# Edits to a minibinder against a DUF721 domain-containing protein

The target was a DUF721 domain-containing protein from unclassified Acidobacteriota, possibly a single domain of it.

Target sequence: METPQRVAIRAGEKSLRLDMPKLLGGAGRGIMPLEALLSAYAGSLNVVGNFVAKTTDFDLRHWEFTIWAEFDPRGIYGLAKVRKAILVVHVEARVTTSESERRLAQLRKTIAARDPVHNLLKSSGVRFREQWTRVPPSGSETKARKK

Starting binder: MEERTYIFRGEFTDGTILTYEAKATTEEQEAAVFRTWRDIIKKHYEKFPDAKLKIPVKAKQLSDDEEFEQ

A model of the two together, with the target as the first chain:
Amino acid sequence: METPQRVAIRAGEKSLRLDMPKLLGGAGRGIMPLEALLSAYAGSLNVVGNFVAKTTDFDLRHWEFTIWAEFDPRGIYGLAKVRKAILVVHVEARVTTSESERRLAQLRKTIAARDPVHNLLKSSGVRFREQWTRVPPSGSETKARKK
Amino acid sequence: MEERTYIFRGEFTDGTILTYEAKATTEEQEAAVFRTWRDIIKKHYEKFPDAKLKIPVKAKQLSDDEEFEQ
């Protein structure tokens, strides 16, 4: 039985559901609101990043993001006045590409300059801790540059 | 009210996991359960005032042949 504190969300013909987190006594089976916020950031990185890569001829084969936030929950509980609940956002990007480290660094900078979610978070005072790592393209039996 | 079981959980950046499980059969017991969890969080912050919760997600760009599976 799912918890009654779920919300159904519609955007045109599309929909999603957000669930109550265990942090607040929910079942924790679906995505909670803060996870959805970070997921929107991951999705934005993918959208903006693919556009930038295409327009700059960056060899983007695949990527994965691990994103996590340092969050102060005390405001939710009324235990403190918390103006900045999301303090730090960590981004680990594993980027499958034949491009150089220099080109990857430039891609990251360009994405950060253009991404509306990144810049919304930055303007709110969030500090970013990022690590972008090249992963050599697979599918060639003769090359394992980092492996 | 019907009996309800509540399981609270919070994971912190240092790997600490706080949990609390309790049952409530009245609205007053339910309120007490929620206040107890709040007090557990409060006590943790008294001991570790710089503690922060860790909220992670992972995302993977799908290929044309991949489907996202549960």

All structures and outcomes below were computed predictions, not laboratory measurements.

## L53F, I55R and V57E

Under L53F, I55R and V57E, predicted binding was far worse than for the starting design. All three lay in the binder's third strand, which paired backbone to backbone with the target. V57 had rested against target E35, L38 and I67, whereas E57 held no lasting contact. R55 lost target M32 and L38, and F53 lost target L23. Charge probably suited this largely nonpolar surface poorly.

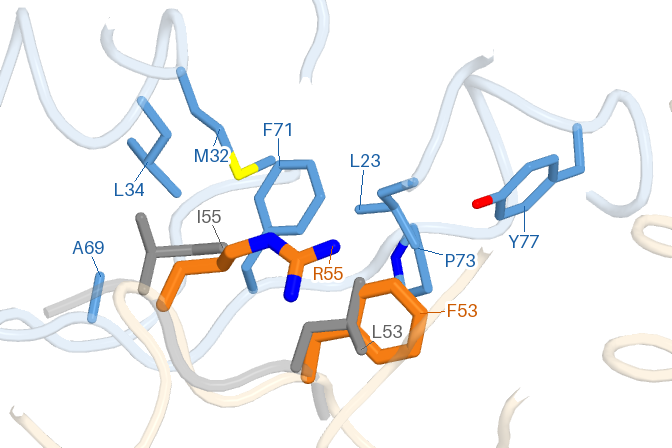
Binder I55R and L53F near target L23, M32, L34 and F71, with old side chains gray, new ones orange and target residues blue. In every panel, a dashed line is a polar contact in that particular model; the description keeps to bonds found in a majority of the models.

## G10S, K52R and V57I

With G10S, K52R and V57I, predicted binding was enhanced, and this candidate became the running best. I57 kept valine's contacts, including the backbone bond to target I67, and its extra carbon may have filled the site better. Loop residue R52 retained target E70 and L87 but left F71 and D72, while S10 only grazed target L23 and Y77. No edit could be credited alone.

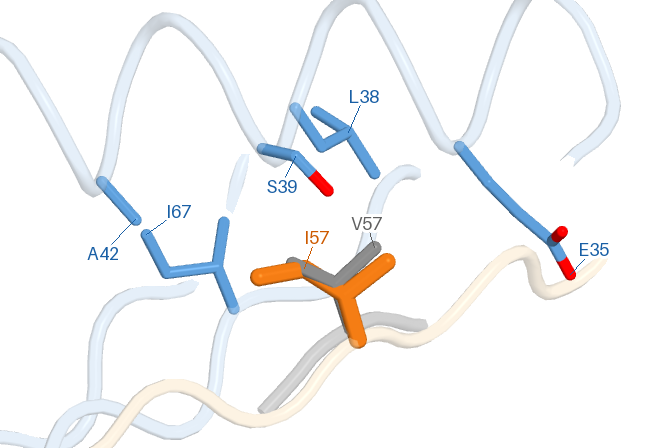
Binder V57I beside target E35, L38 and I67.

## K43E, A59V and K60I

The candidate bearing K43E, A59V and K60I was predicted to bind worse than the running best. Helix position 43 made no stable contact either way. In the third strand, V59 added contact with target A42 and F65, while I60 kept target E64 but lost H62. Binder Q61 also lost its hydrogen bond to that histidine, so the strand's end may have been disturbed.

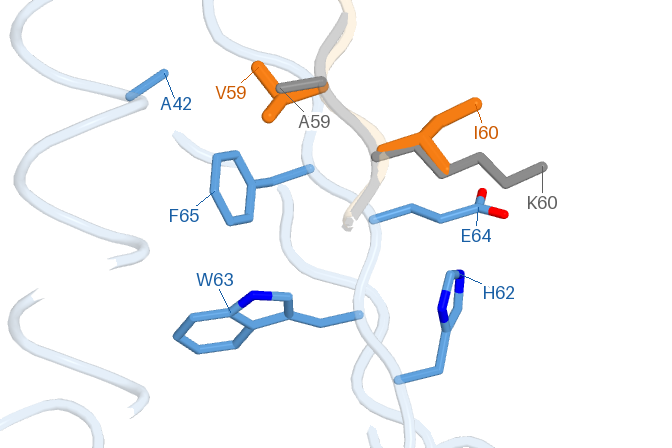
Binder A59V and K60I near target A42, H62, E64 and F65.

## L53F and I57E

L53F with I57E was expected to leave the binder far less able to bind. The binder shifted on the target, and although F53 gained target L23 and Y77, E57 lost all of isoleucine's contacts. As in the first candidate, glutamate stood beside nonpolar target L38 and I67 and acidic E35, a plausible source of repulsion and poor burial.

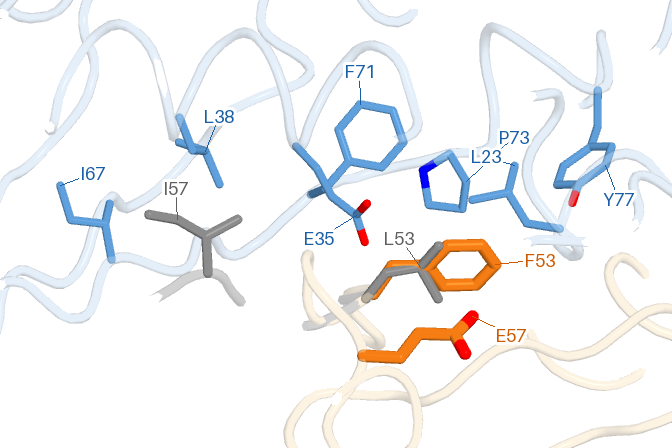
Binder L53F and I57E near target L23, E35, L38, I67 and F71.

## R38K, I55L and I57M

Introducing R38K, I55L and I57M gave much looser predicted binding. The complex could not be placed reliably, so new contacts were unknown. Helix residue R38 had lain against target Y77 and L79, and both isoleucines against target L38. Leucine and methionine are nonpolar but lack the beta branch that favors strands, suggesting that shape mattered too.

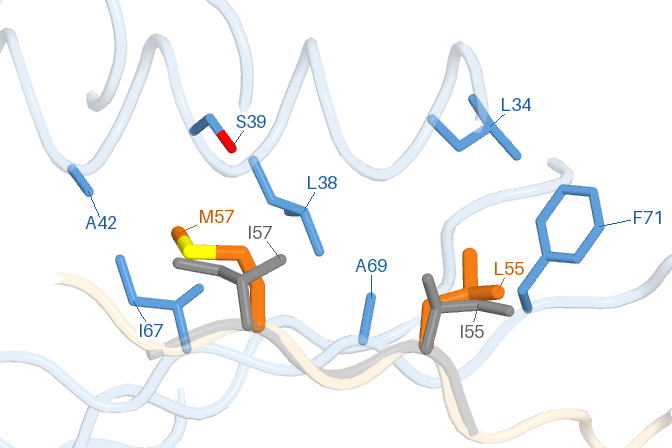
Binder I57M and I55L near target L34, L38, I67 and A69.

## Y45I and I55W

Adding Y45I and I55W was predicted to make binding far weaker, and no dependable binding arrangement emerged. Helix residue Y45 had covered target P73 and R74, while I55 had fitted against target M32, L34 and L38. Tryptophan may have been too bulky there, although the lost tyrosine ring could also have contributed.

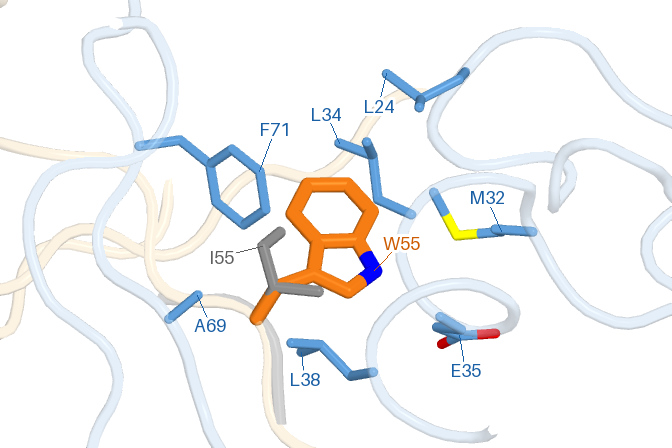
Binder I55W among target M32, L34, L38 and A69.

## I7T, R38H and A59M

Under I7T, R38H and A59M, modelled binding was worse. First-strand position 7 remained marginal. H38 hydrogen-bonded to the backbone of target Y77, but it and binder I41 both lost target L79. M59 reached target A42, N46 and F65. As with valine, a larger residue at 59 added contacts without the candidate improving.

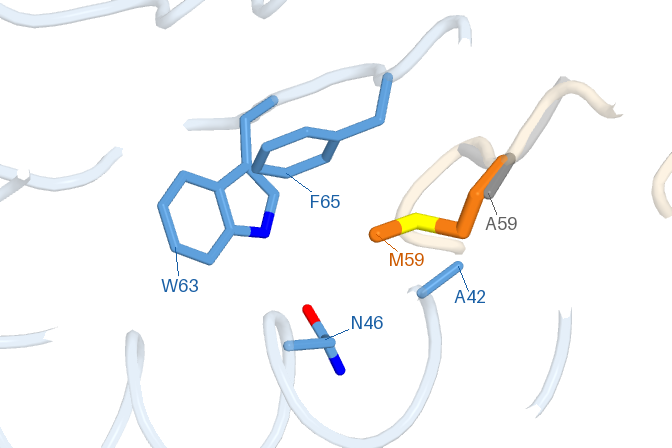
Binder A59M near target A42, N46 and F65.

## R4Y and R9H

With R4Y and R9H, both in the first strand, predicted binding was roughly preserved, and the running best was retained. Y4 gave up arginine's hydrogen bonds to target E2 and T3, which thus appeared dispensable. H9 kept the bonds to target K22 and L23, presumably because these ran between backbones and needed no particular side chain.

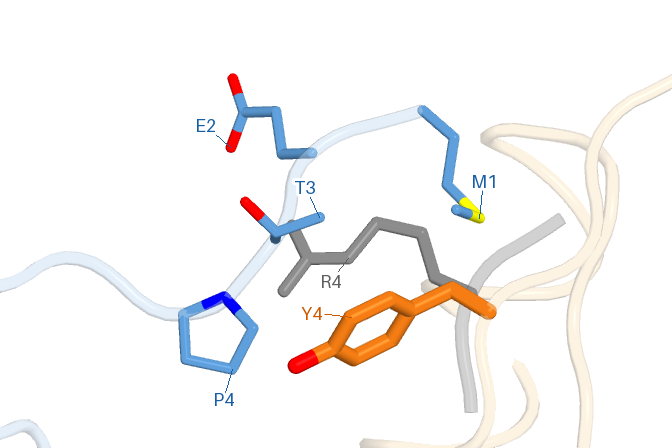
Binder R4Y beside target E2 and T3.

## E27D, K58R and Q61K

The candidate bearing E27D, K58R and Q61K was predicted to hold the target less well than the running best. Helix position 27 had no persistent contact before or after. R58 only brushed target T66, against which lysine had rested. Just past the third strand, K61 kept the backbone bonds to target H62 and W63 and added a hydrogen bond to N50. These modest changes did not clearly explain the decline.

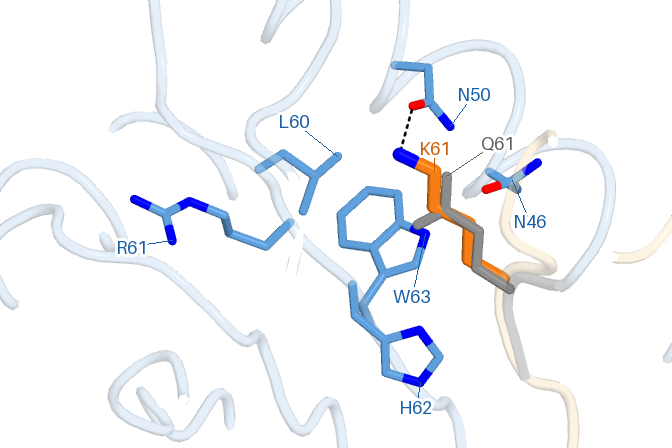
Binder Q61K near target N50, H62 and W63.

## F34W, R52A and L53T

F34W, R52A and L53T were expected to leave the binder less able to bind. In the helix, W34 made firmer contact with target L24. A52, however, scarcely reached target E70 and L87, and T53 hydrogen-bonded to the backbone of target F71 but no longer nestled against that residue. The smaller side chains probably covered this patch less well.

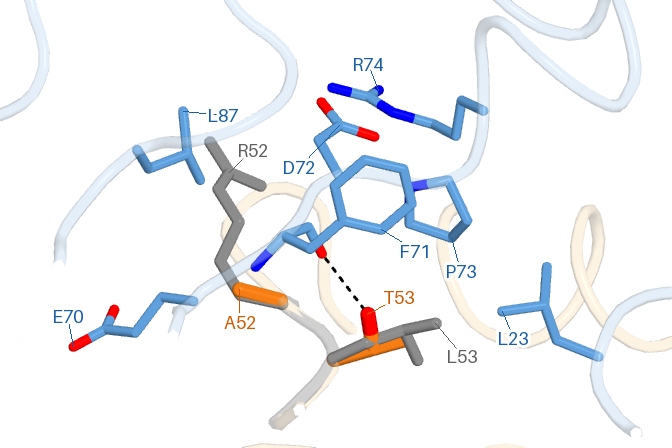
Binder L53T and R52A near target E70, F71, P73 and L87.

## I7A and K60W

Introducing I7A and K60W gave tighter predicted binding, and both edits were carried into the new running best. Like isoleucine, A7 only skimmed target K22, G25 and G26. W60 lay against target E64 and lost lysine's contact with H62. A broad ring may have covered the paired strands well, but the contacts did not account for the gain or separate the edits.

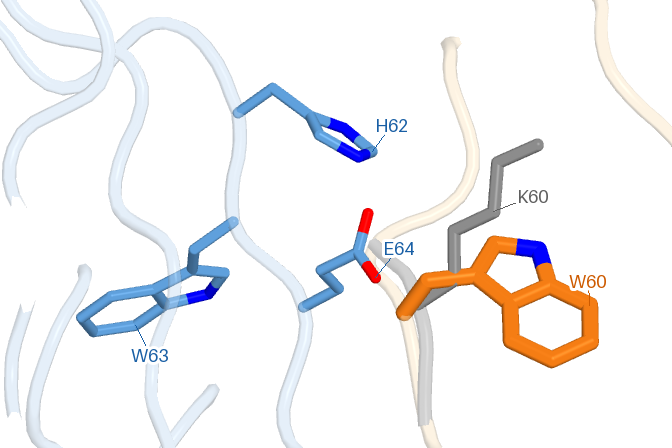
Binder K60W beside target H62, W63 and E64.

## R38M, R52K and I57F

Adding R38M, R52K and I57F was predicted to weaken binding greatly, with no trustworthy placement of the binder. In the running best, R38 touched target L79 and R52 formed a salt bridge with target E70. Lysine at 52 had been tolerated in the starting design, so suspicion fell more on the lost arginine at 38 or on a ring crowding target L38 and I67.

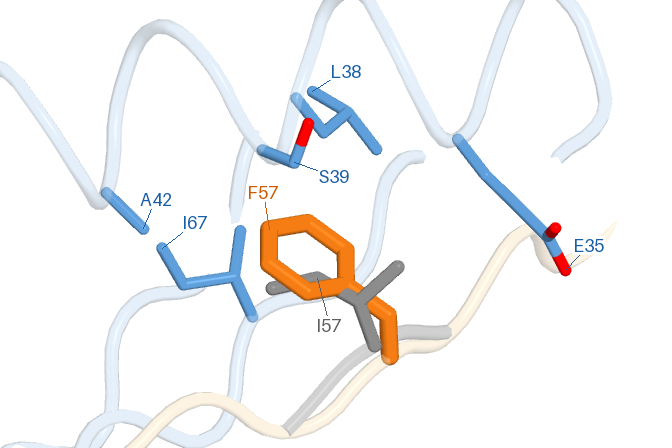
Binder I57F near target E35, L38 and I67.

## Y45H and W60K

Under Y45H and W60K, computed binding was far worse. K60 regained target H62. H45 hydrogen-bonded to target R74 but lost P73, and binder I41 lost target L79. Since earlier running bests had carried K60, losing tyrosine's stacking against proline was a plausible contributor, though it was not tested alone.

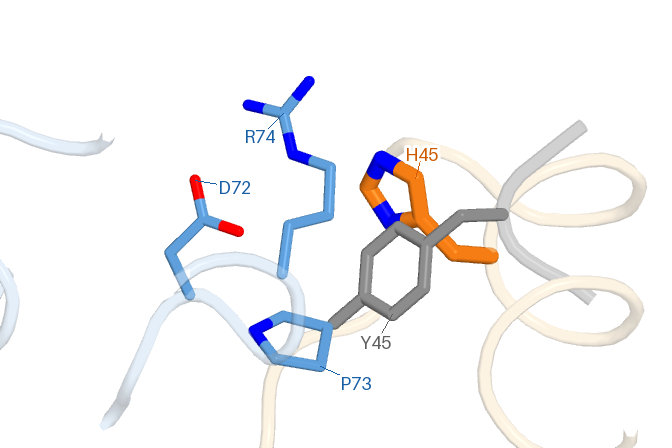
Binder Y45H beside target P73 and R74.

## R4E, I41T and A59S

With R4E, I41T and A59S, predicted binding was sharply diminished. Position 4 was unengaged before and after, helix residue T41 still met target Y77 and L79, and S59 kept the backbone bond to target F65. The contacts therefore offered no explanation, although hydroxyl groups may have been costly in these nonpolar surroundings.

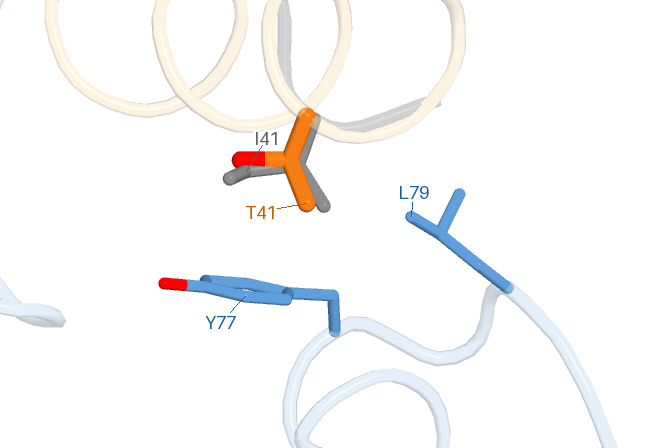
Binder I41T beside target Y77 and L79.

## A7H and I55N

The candidate bearing A7H and I55N was predicted to bind far worse than the running best. H7 stayed peripheral. I55 had sat against target L34 and L38 and bonded to the backbone of A69, whereas N55 approached all of them only loosely. A polar amide probably could not replace isoleucine in this hydrophobic site.

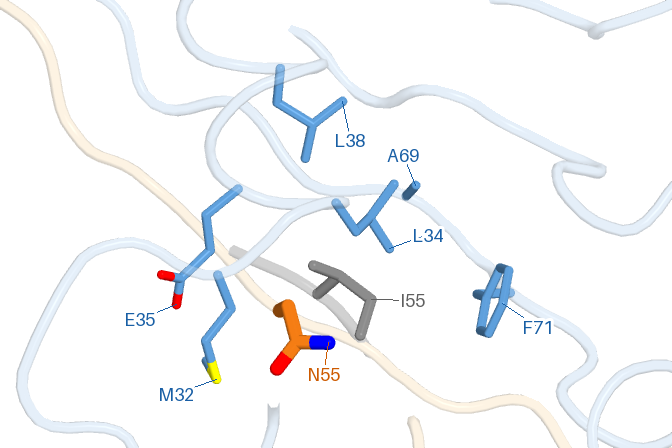
Binder I55N among target L34, L38 and A69.

## W37M, R52M and L53F

W37M, R52M and L53F were expected to reduce the binder's ability to bind. Helix residue W37 had hydrogen-bonded to target Y77 and the backbone of L23; M37 lost these bonds and touched target L24 instead. M52 lost the salt bridge to target E70, while F53 added target L23. New nonpolar contacts apparently did not offset the polar losses. This milder decline also pointed toward E57 in the earlier F53 candidates.

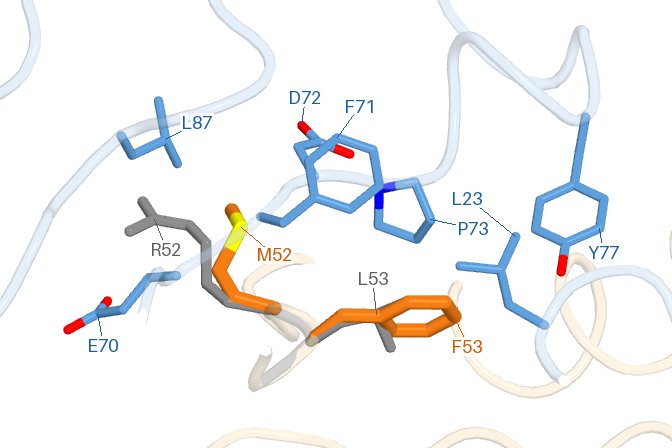
Binder L53F and R52M near target L23, E70, F71 and L87.

## F34T, P49F and R52K

Introducing F34T, P49F and R52K gave much looser predicted binding, and the binder's position was left uncertain. F34 and loop residue P49 had only grazed target L24 and R74, respectively, while R52 had paired with target E70. Replacing a helix aromatic and a loop proline may have unsettled the binder's own fold.

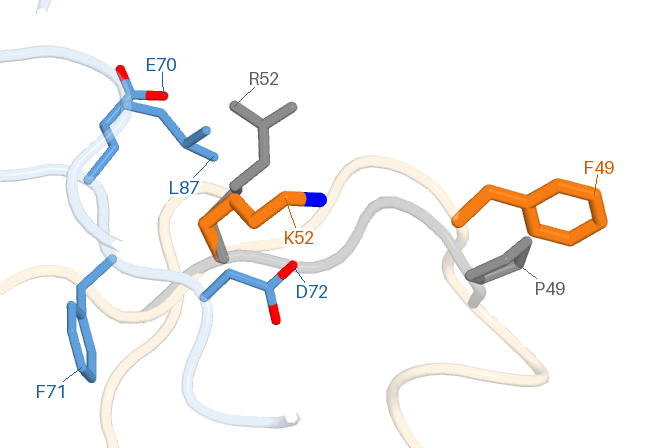
Binder R52K and P49F, with target E70, F71, D72 and L87.

## I57F and Q61F

Adding I57F and Q61F was predicted to make binding far weaker. F57 exchanged target E35 for S39 and A42, and kept its backbone bond to I67 without resting against that residue. F61 contacted target A42, N46, W63 and F65 but lost the backbone bonds to H62 and W63. The rings seemed to gain contact at the expense of strand pairing.

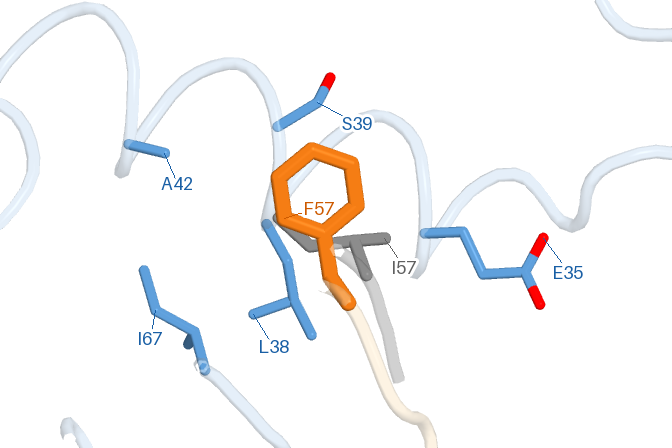
Binder I57F near target L38, S39, A42 and I67.

## Final design and target preferences

The best design overall carried I7A, G10S, K52R, V57I and K60W. It had a confidently modelled interface and was predicted to bind better than the start.

Final binder: MEERTYAFRSEFTDGTILTYEAKATTEEQEAAVFRTWRDIIKKHYEKFPDARLKIPIKAWQLSDDEEFEQ

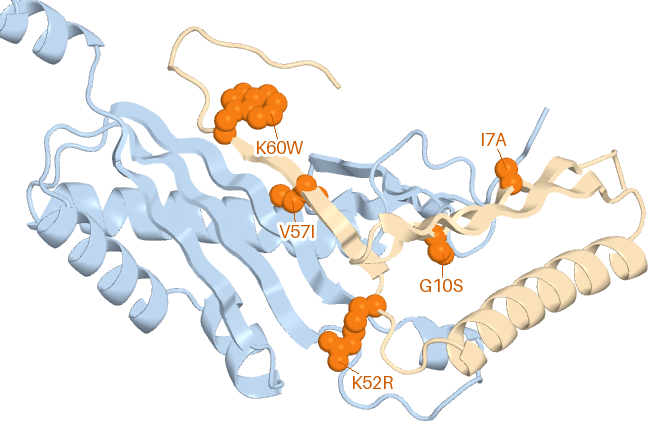
The final complex, with the target pale blue, the binder pale orange and side chains differing from the start as orange spheres.

The predictions favored an unbroken backbone pairing of binder residues 53–61 with target W63–F71, supported by beta-branched nonpolar side chains at 55 and 57 against target L34, L38 and I67. Isoleucine served at both, with valine workable at 57. Every candidate with another residue at either position fared far worse, although always alongside other edits.

They also favored leucine at binder position 53 against target F71 and P73, arginine at 52 beside target E70, alanine at 59, tryptophan at 60 against target E64, and glutamine at 61. In the binder helix, they supported keeping W37 for its hydrogen bonds, R38 and I41 around target Y77 and L79, and Y45 over target P73. Binder position 4 appeared permissive, and position 9 seemed to contribute mainly its backbone. The changes to avoid were charge, polarity or bulky rings at 55 and 57, and added contacts that came at the cost of strand pairing.